# A minibinder on the surface of a cupin protein

The starting design is a helical minibinder of 91 residues, set against a cupin domain-containing protein from an uncultured Microbacterium species. Its first helix meets a stretch near the target's N-terminus, while its third lies across the target's strands and proline-rich tail. All structures and outcomes here are computed, with each effect inferred by comparing predicted interfaces.

Target: MRDDAPIAVTQARDRSLDLVPVVDEQIVRGQPRTGFTPVTTALGVEIGVWEMTSGAMTDVETDEVFVVVEGEGTVSVLVDGRPTESFPLAPGVVCRLTAGTTALWEIPHRLRKVYVTAAPPSP

Starting binder: DEEKERLREKKKILEEMLKKLMEIAEENGDDELYEMAKKQLDFLKKSPVNPRSQYTIKREVEYMVEEAKEKGEDGEILDDIEELLDYYDRI

Folding the sequences together gives this model.
Amino acid sequence: MRDDAPIAVTQARDRSLDLVPVVDEQIVRGQPRTGFTPVTTALGVEIGVWEMTSGAMTDVETDEVFVVVEGEGTVSVLVDGRPTESFPLAPGVVCRLTAGTTALWEIPHRLRKVYVTAAPPSP
Amino acid sequence: DEEKERLREKKKILEEMLKKLMEIAEENGDDELYEMAKKQLDFLKKSPVNPRSQYTIKREVEYMVEEAKEKGEDGEILDDIEELLDYYDRI
């Protein structure tokens, strides 16, 4: 995608991603892999595509909004290692993640999302 | 598992560069740089680091390096950070 074009388009559902394994410390179940790519920066944010394959993992989140574009799963808030709130994920779900939240991601097949987060700074 | 070890190695390199940025900030009385580097280091230590987080933190390190250069806070420590960035990019 060219950032200098007057209109730029990406199909998030099929954008190729390099998937890498989740490190052992984050794995809850299975052998999940994740991948991402930034797509564009605009309006002070970075917009990108992210995917997780089947399995379960924990992560510590940054400030983010995402829209699920493909797949299903659950994201849960962990407090002292225990799920407290759980939210189903499916195409069309819009979710806001708060920085510092420990989350549990449980994905039966795969989940792909478009994410929006603070743009990396430019020198 | 070679891919997992690479992610762990990248995390260690990021931690080292952030600590060095804090050293530069202390030597120069640069409270703004110190706070930026410490914020990223604190997050990195709490977070099981993944490729997307590492990409973001790496971009933050690059920004802080350029800021230090613009302020004339360069030197031996900053040169070490640039060598670590080159190594990071090769693995």

Each step makes replacements in the best design so far and is judged against it.

## The tail and the binder's central loop

Step 1. Binder R59 rests on target P120, and Y88 has no steady contact. A colleague expects R59→L with Y88→F to weaken binding. Does the model agree?

Prediction: No, binding is comparable, and neither is kept. L59 still meets target P120, suggesting that this contact needs no charge.

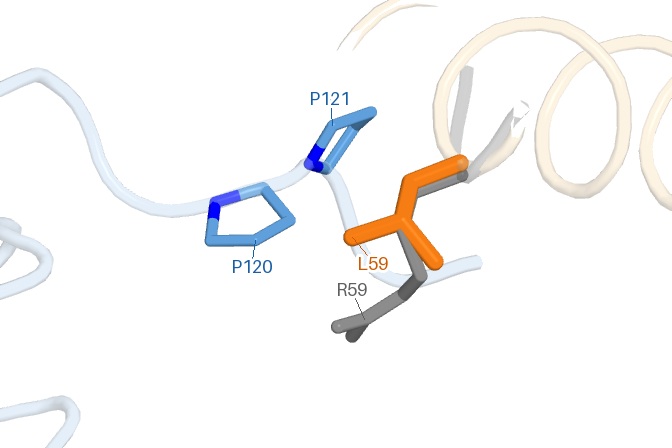
R59→L near target P120 and P121, with the old side chain gray, the new one orange and target residues blue. Dashes in these pictures mark polar contacts in a single prediction; a bond that most other predictions lack is treated as absent in the text.

Step 2. Binder F43 touches target T62, and Y63 lies along target P121, S122 and P123. Is F43→N with Y63→N likely to make the binder stickier?

Prediction: No, likely less sticky. N43 loses its contact and N63 reaches only target P121. Small polar groups probably cover less surface than the rings.

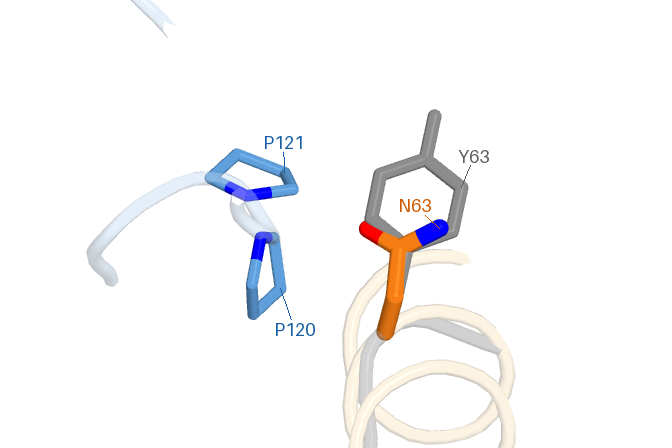
Y63→N near target P120 and P121, with the old binder laid onto the new pose.

Step 3. Binder V49 grazes target Q26, and R59 rests on target P120. Does V49→F with R59→L bring a predicted gain in affinity?

Prediction: Yes, affinity improves, and both are carried forward. F49 lies against target V23 and E25, while L59 keeps P120. Since R59→L made little difference in step 1, the new ring probably supplies the gain.

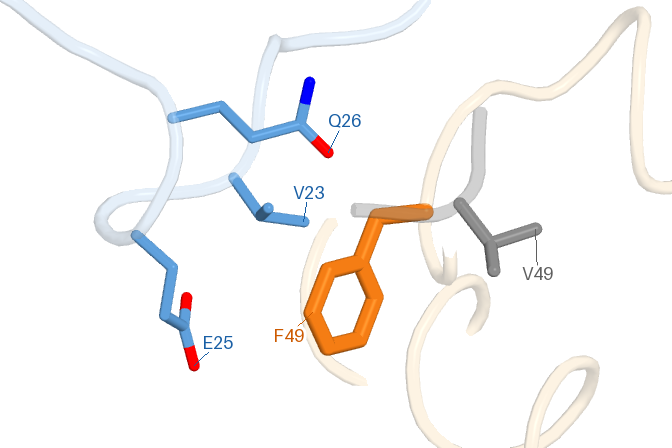
V49→F beside target V23, E25 and Q26.

## The strands and neighboring loops

Step 4. Binder F49 covers target V23 and E25. Binder R52 lies on target F36 and Y115 and forms a salt bridge with E64, close to the like-charged K113. Is my colleague justified in expecting weaker binding from F49→L with R52→V?

Prediction: Yes, far weaker, and the binder cannot be placed reliably. Losing the ring, the salt bridge or both could be responsible.

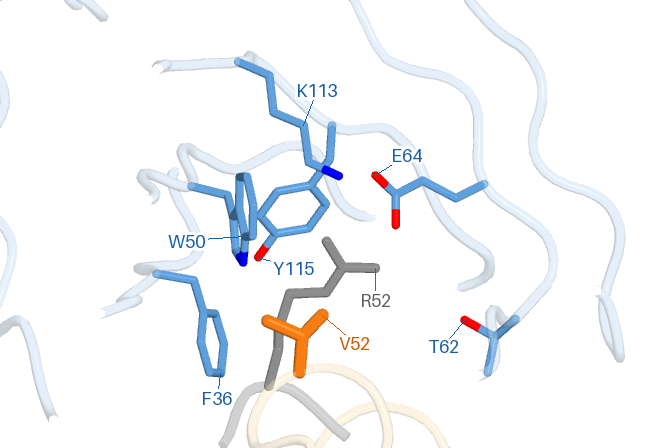
R52→V with target F36, E64, K113 and Y115.

Step 5. Binder D1 brushes target P21, and P51 sits on target V20. Should D1→E with P51→Y give a stickier binder?

Prediction: No, probably less sticky. E1 has no steady partner, while Y51 touches target V20 and F36. The added contact does not explain the decline; proline's rigidity may matter at the start of helix 3.

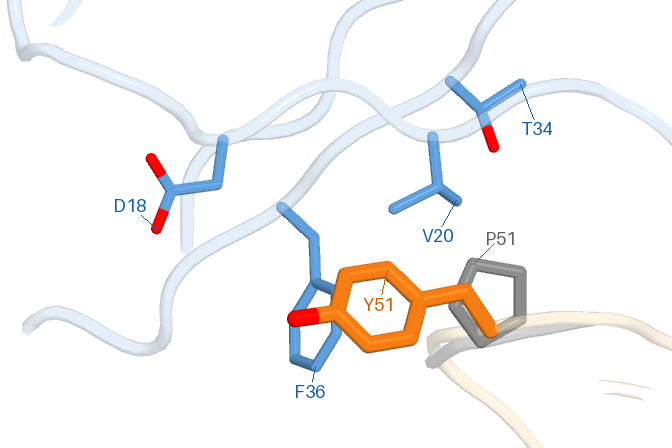
P51→Y near target V20 and F36.

Step 6. Binder F43 meets target T62, and R52 pairs with target E64. Is F43→L with R52→E a modelled gain in affinity?

Prediction: No, affinity drops sharply, and no trustworthy arrangement emerges. Glutamate may be repelled by target E64, though the smaller L43 could contribute.

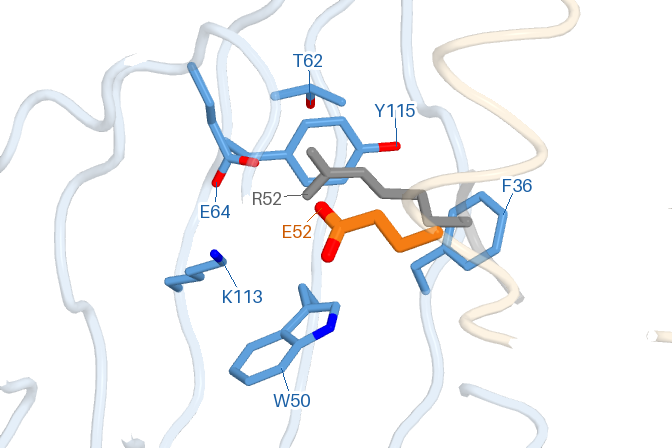
R52→E with target F36, E64 and K113.

Step 7. Binder N50 hydrogen-bonds to target D59, and L59 touches target P120. Will N50→R with L59→F bind more poorly, as a colleague predicts?

Prediction: Yes, binding weakens. R50 forms a salt bridge with target D59 and a hydrogen bond to the V60 backbone, and F59 keeps P120. These favorable-looking contacts leave the loss unexplained.

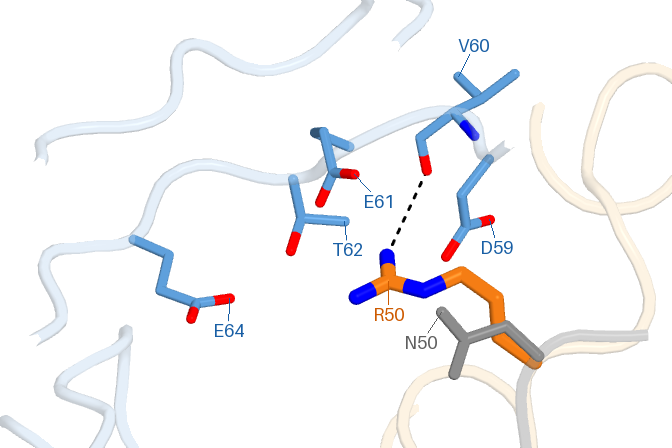
N50→R beside target D59 and V60.

Step 8. Binder F43 touches target T62, and F49 covers target V23 and E25. Is F43→D with F49→L likely to add stickiness?

Prediction: No, the binder is likely much less sticky. D43 has no steady contact. L49 keeps target V23 and gains a backbone hydrogen bond to Q26 but loses E25, and binder N50 releases target D59. Both rings may help seat this region.

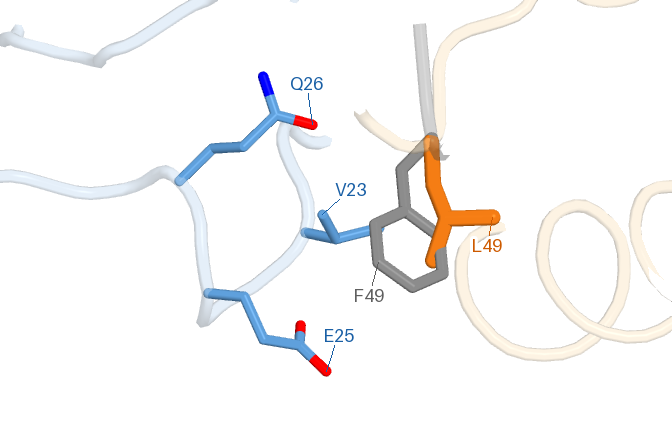
F49→L beside target V23, E25 and Q26.

## The first helix and the ends of the third

Step 9. Binder L7 rests on target V23, and P51 on target V20. Does L7→F with P51→L raise computed affinity?

Prediction: No, it reduces affinity. F7 keeps target V23, and L51 adds F36. Again, extra contact may not make up for losing proline.

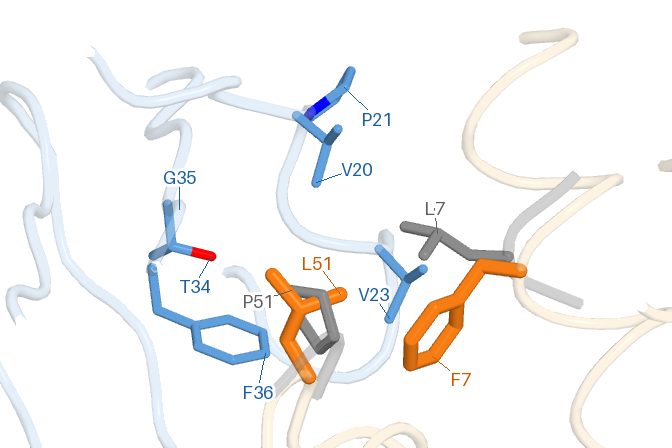
P51→L and L7→F near target V20, V23 and F36.

Step 10. Binder D1 skims target P21, and Y63 spans target P121 to P123. My colleague expects D1→M with Y63→I to bind less well. Is that borne out?

Prediction: Yes, binding is weaker. M1 has no steady contact, and I63 shifts to target P120 and P121, while binder E60 loses P121. As in step 2, the tail's end probably needs tyrosine's reach.

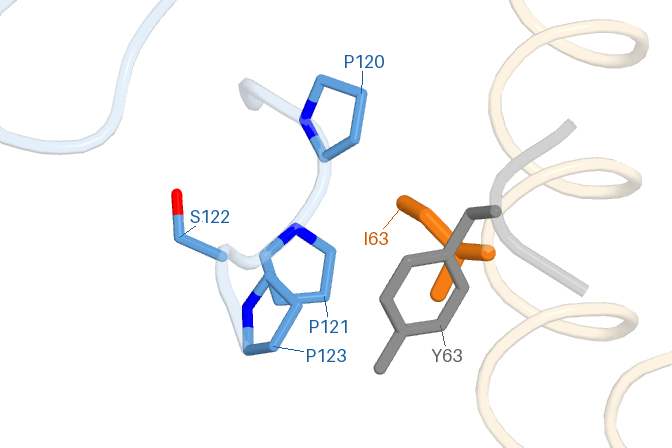
Y63→I along target P120 to P123.

Step 11. Binder E3 touches target P21 and forms a salt bridge with R33; binder K46 grazes target V60. Would E3→P with K46→N be expected to stick better?

Prediction: No, it likely sticks less well. P3 keeps target P21 and N46 settles on V60, but the bridge to R33 disappears, a plausible cause.

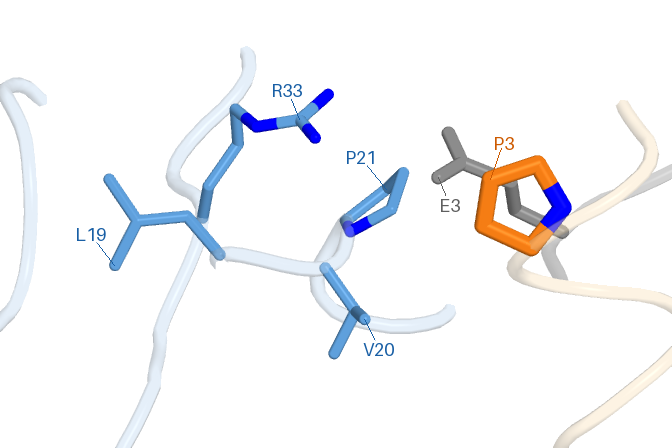
E3→P near target P21 and R33.

Step 12. Binder P48 now has no steady contact, and E60 rests on target P121. Is P48→G with E60→D a predicted affinity gain?

Prediction: Yes, affinity improves, and both are kept. G48 only brushes target Q26, and D60 only brushes P121. Elsewhere, binder R8 gains a salt bridge to target D24, and binder F43 and S47 settle on target V60. A more flexible loop may allow this, though neither replacement is tested alone.

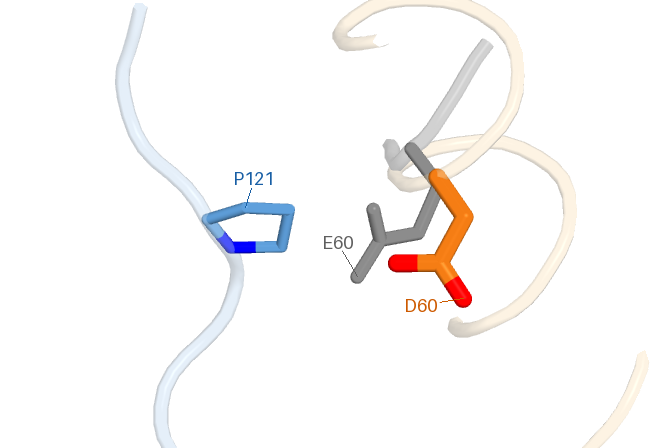
E60→D near target P121.

## Around the central loop

Step 13. Binder S47 hydrogen-bonds to target D59 and touches V60; binder R52 pairs with target E64. A colleague predicts poorer binding for S47→G with R52→E. Do you agree?

Prediction: Yes, binding is poorer. G47 loses its hydrogen bond. E52 touches target F36 and hydrogen-bonds to W50, but gives up the salt bridge and sits near the negative D59. This acidic neighborhood seems to prefer arginine.

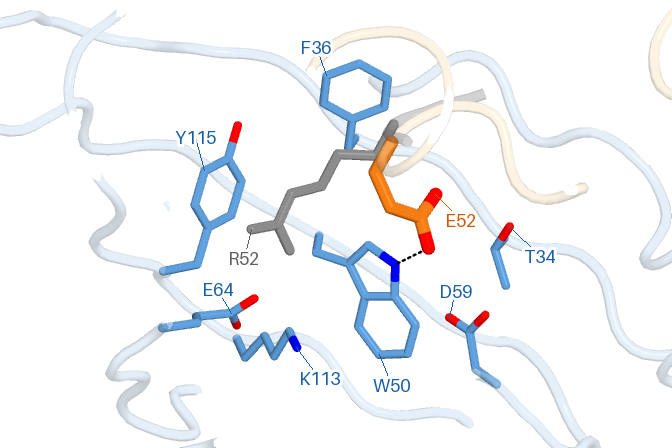
R52→E among target F36, W50, D59 and E64.

Step 14. Binder F43 covers target V60 and T62, and S47 bonds to target D59. Is F43→L with S47→A likely to be stickier?

Prediction: No, likely less so. L43 keeps only target T62, and A47 has no hydroxyl to offer D59. Either loss could loosen the fit.

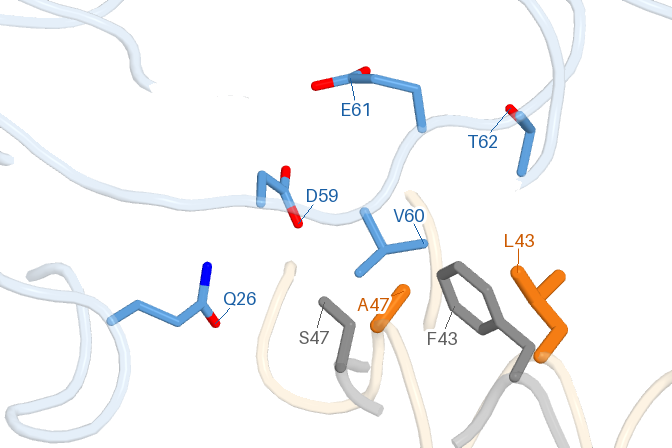
F43→L and S47→A near target D59, V60 and T62.

Step 15. Binder F49 lies on target V23, E25 and Q26, and D60 grazes target P121. Does F49→Y with D60→A improve modelled affinity?

Prediction: No, affinity is about unchanged, and neither is kept. Y49 retains target V23 and E25, and A60 still grazes P121. Either ring seems acceptable at 49, and the charge at 60 looks dispensable.

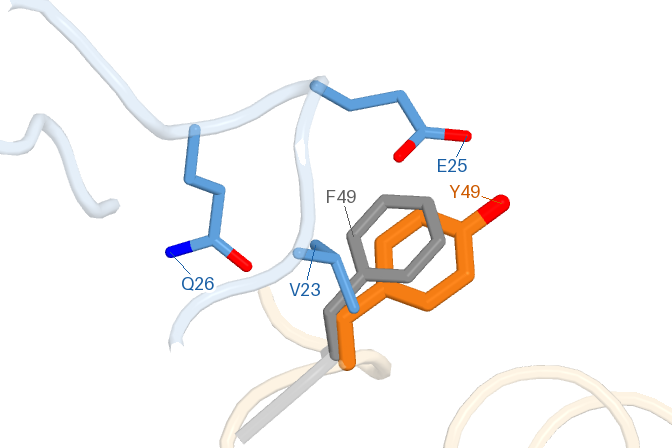
F49→Y beside target V23, E25 and Q26.

## Along the third helix

Step 16. Binder L7 touches target V23, and L59 touches target P120. Does L7→I with L59→P weaken binding, as my colleague expects?

Prediction: Yes, greatly. Both positions keep their partners, but binder Y63 loses target S122 and P123, and binder S47 loses its bond to target D59. A proline in mid-helix probably distorts helix 3.

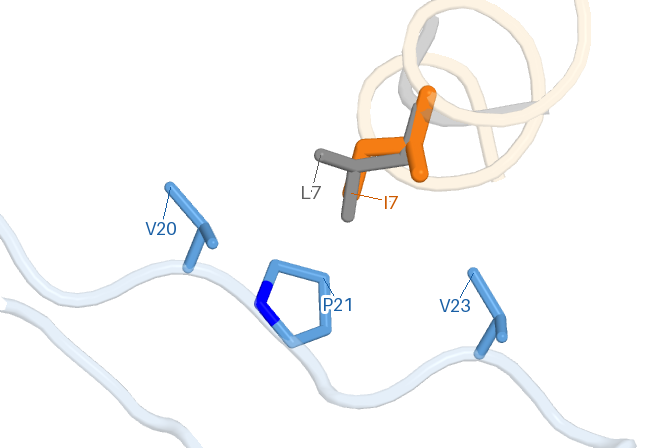
L7→I near target V20, P21 and V23.

Step 17. Binder P51 rests on target V20 and F36, and E67 skims target P123. Should P51→K with E67→D increase stickiness?

Prediction: No, it likely falls steeply. K51 keeps both partners and adds a salt bridge to target D18, while D67 has no steady contact. Binder K4 loses target Q31, and binder R8 loses target D24. Removing proline may again disturb how the binder sits.

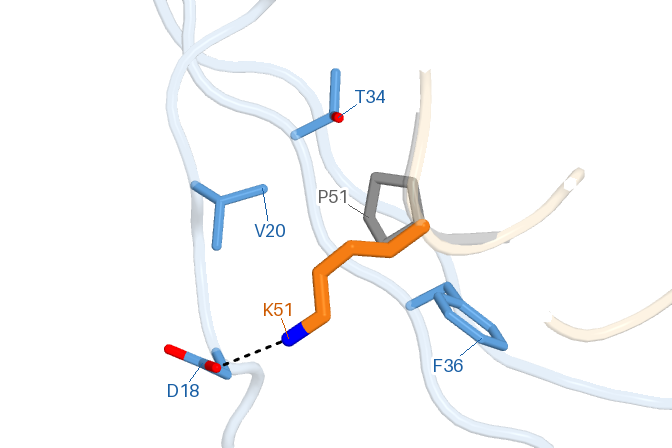
P51→K near target D18, V20 and F36.

Step 18. Neither binder T56 nor D79 has a steady target contact. Is T56→R with D79→S a computed gain in affinity?

Prediction: Yes, affinity improves, and both are kept. R56 forms a salt bridge with target E46, hydrogen-bonds to the A118 backbone and rests on P120. S79 makes no steady contact, so the long, positive arginine is the likelier cause.

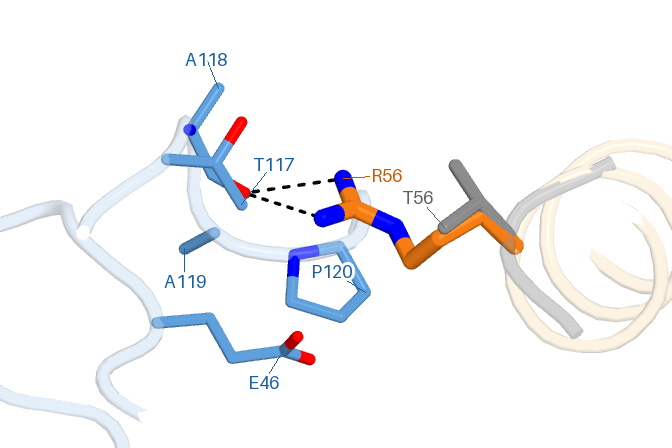
T56→R near target E46, A118 and P120.

## What the target wants

The best design overall carries P48→G, V49→F, T56→R, R59→L, E60→D and D79→S, and is predicted to bind far better than the start.

Final binder: DEEKERLREKKKILEEMLKKLMEIAEENGDDELYEMAKKQLDFLKKSGFNPRSQYRIKLDVEYMVEEAKEKGEDGEILSDIEELLDYYDRI

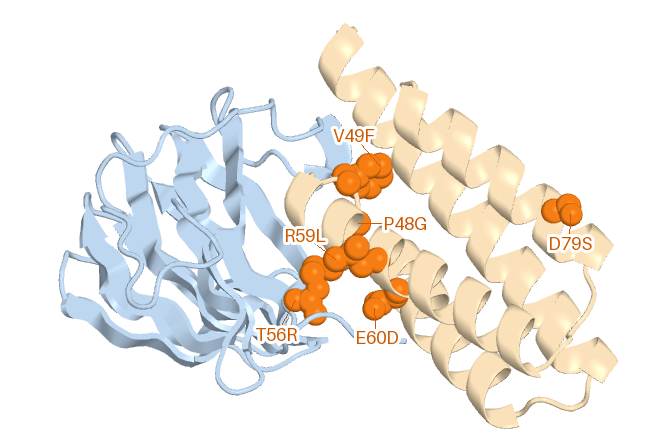
The final complex, with the target pale blue, the binder pale orange and side chains that differ from the start as orange spheres.

The predictions favor aromatic rings at binder 43, against target V60 and T62; at binder 49, against target V23 and E25; and at binder 63, along the target's tail. They favor arginines at binder 52 and 56, facing target E64 and E46. Binder S47 and N50 offer small polar groups to target D59, and binder E3, K4 and R8 complement the charges of target R33, D24 and E25.

Although paired replacements leave individual effects uncertain, the predictions also favor proline at binder 51, leucine or arginine at 59, and glycine at 48. They argue against shrinking the rings, placing an acid at binder 52, putting proline in the middle of helix 3, or assuming that every added contact helps.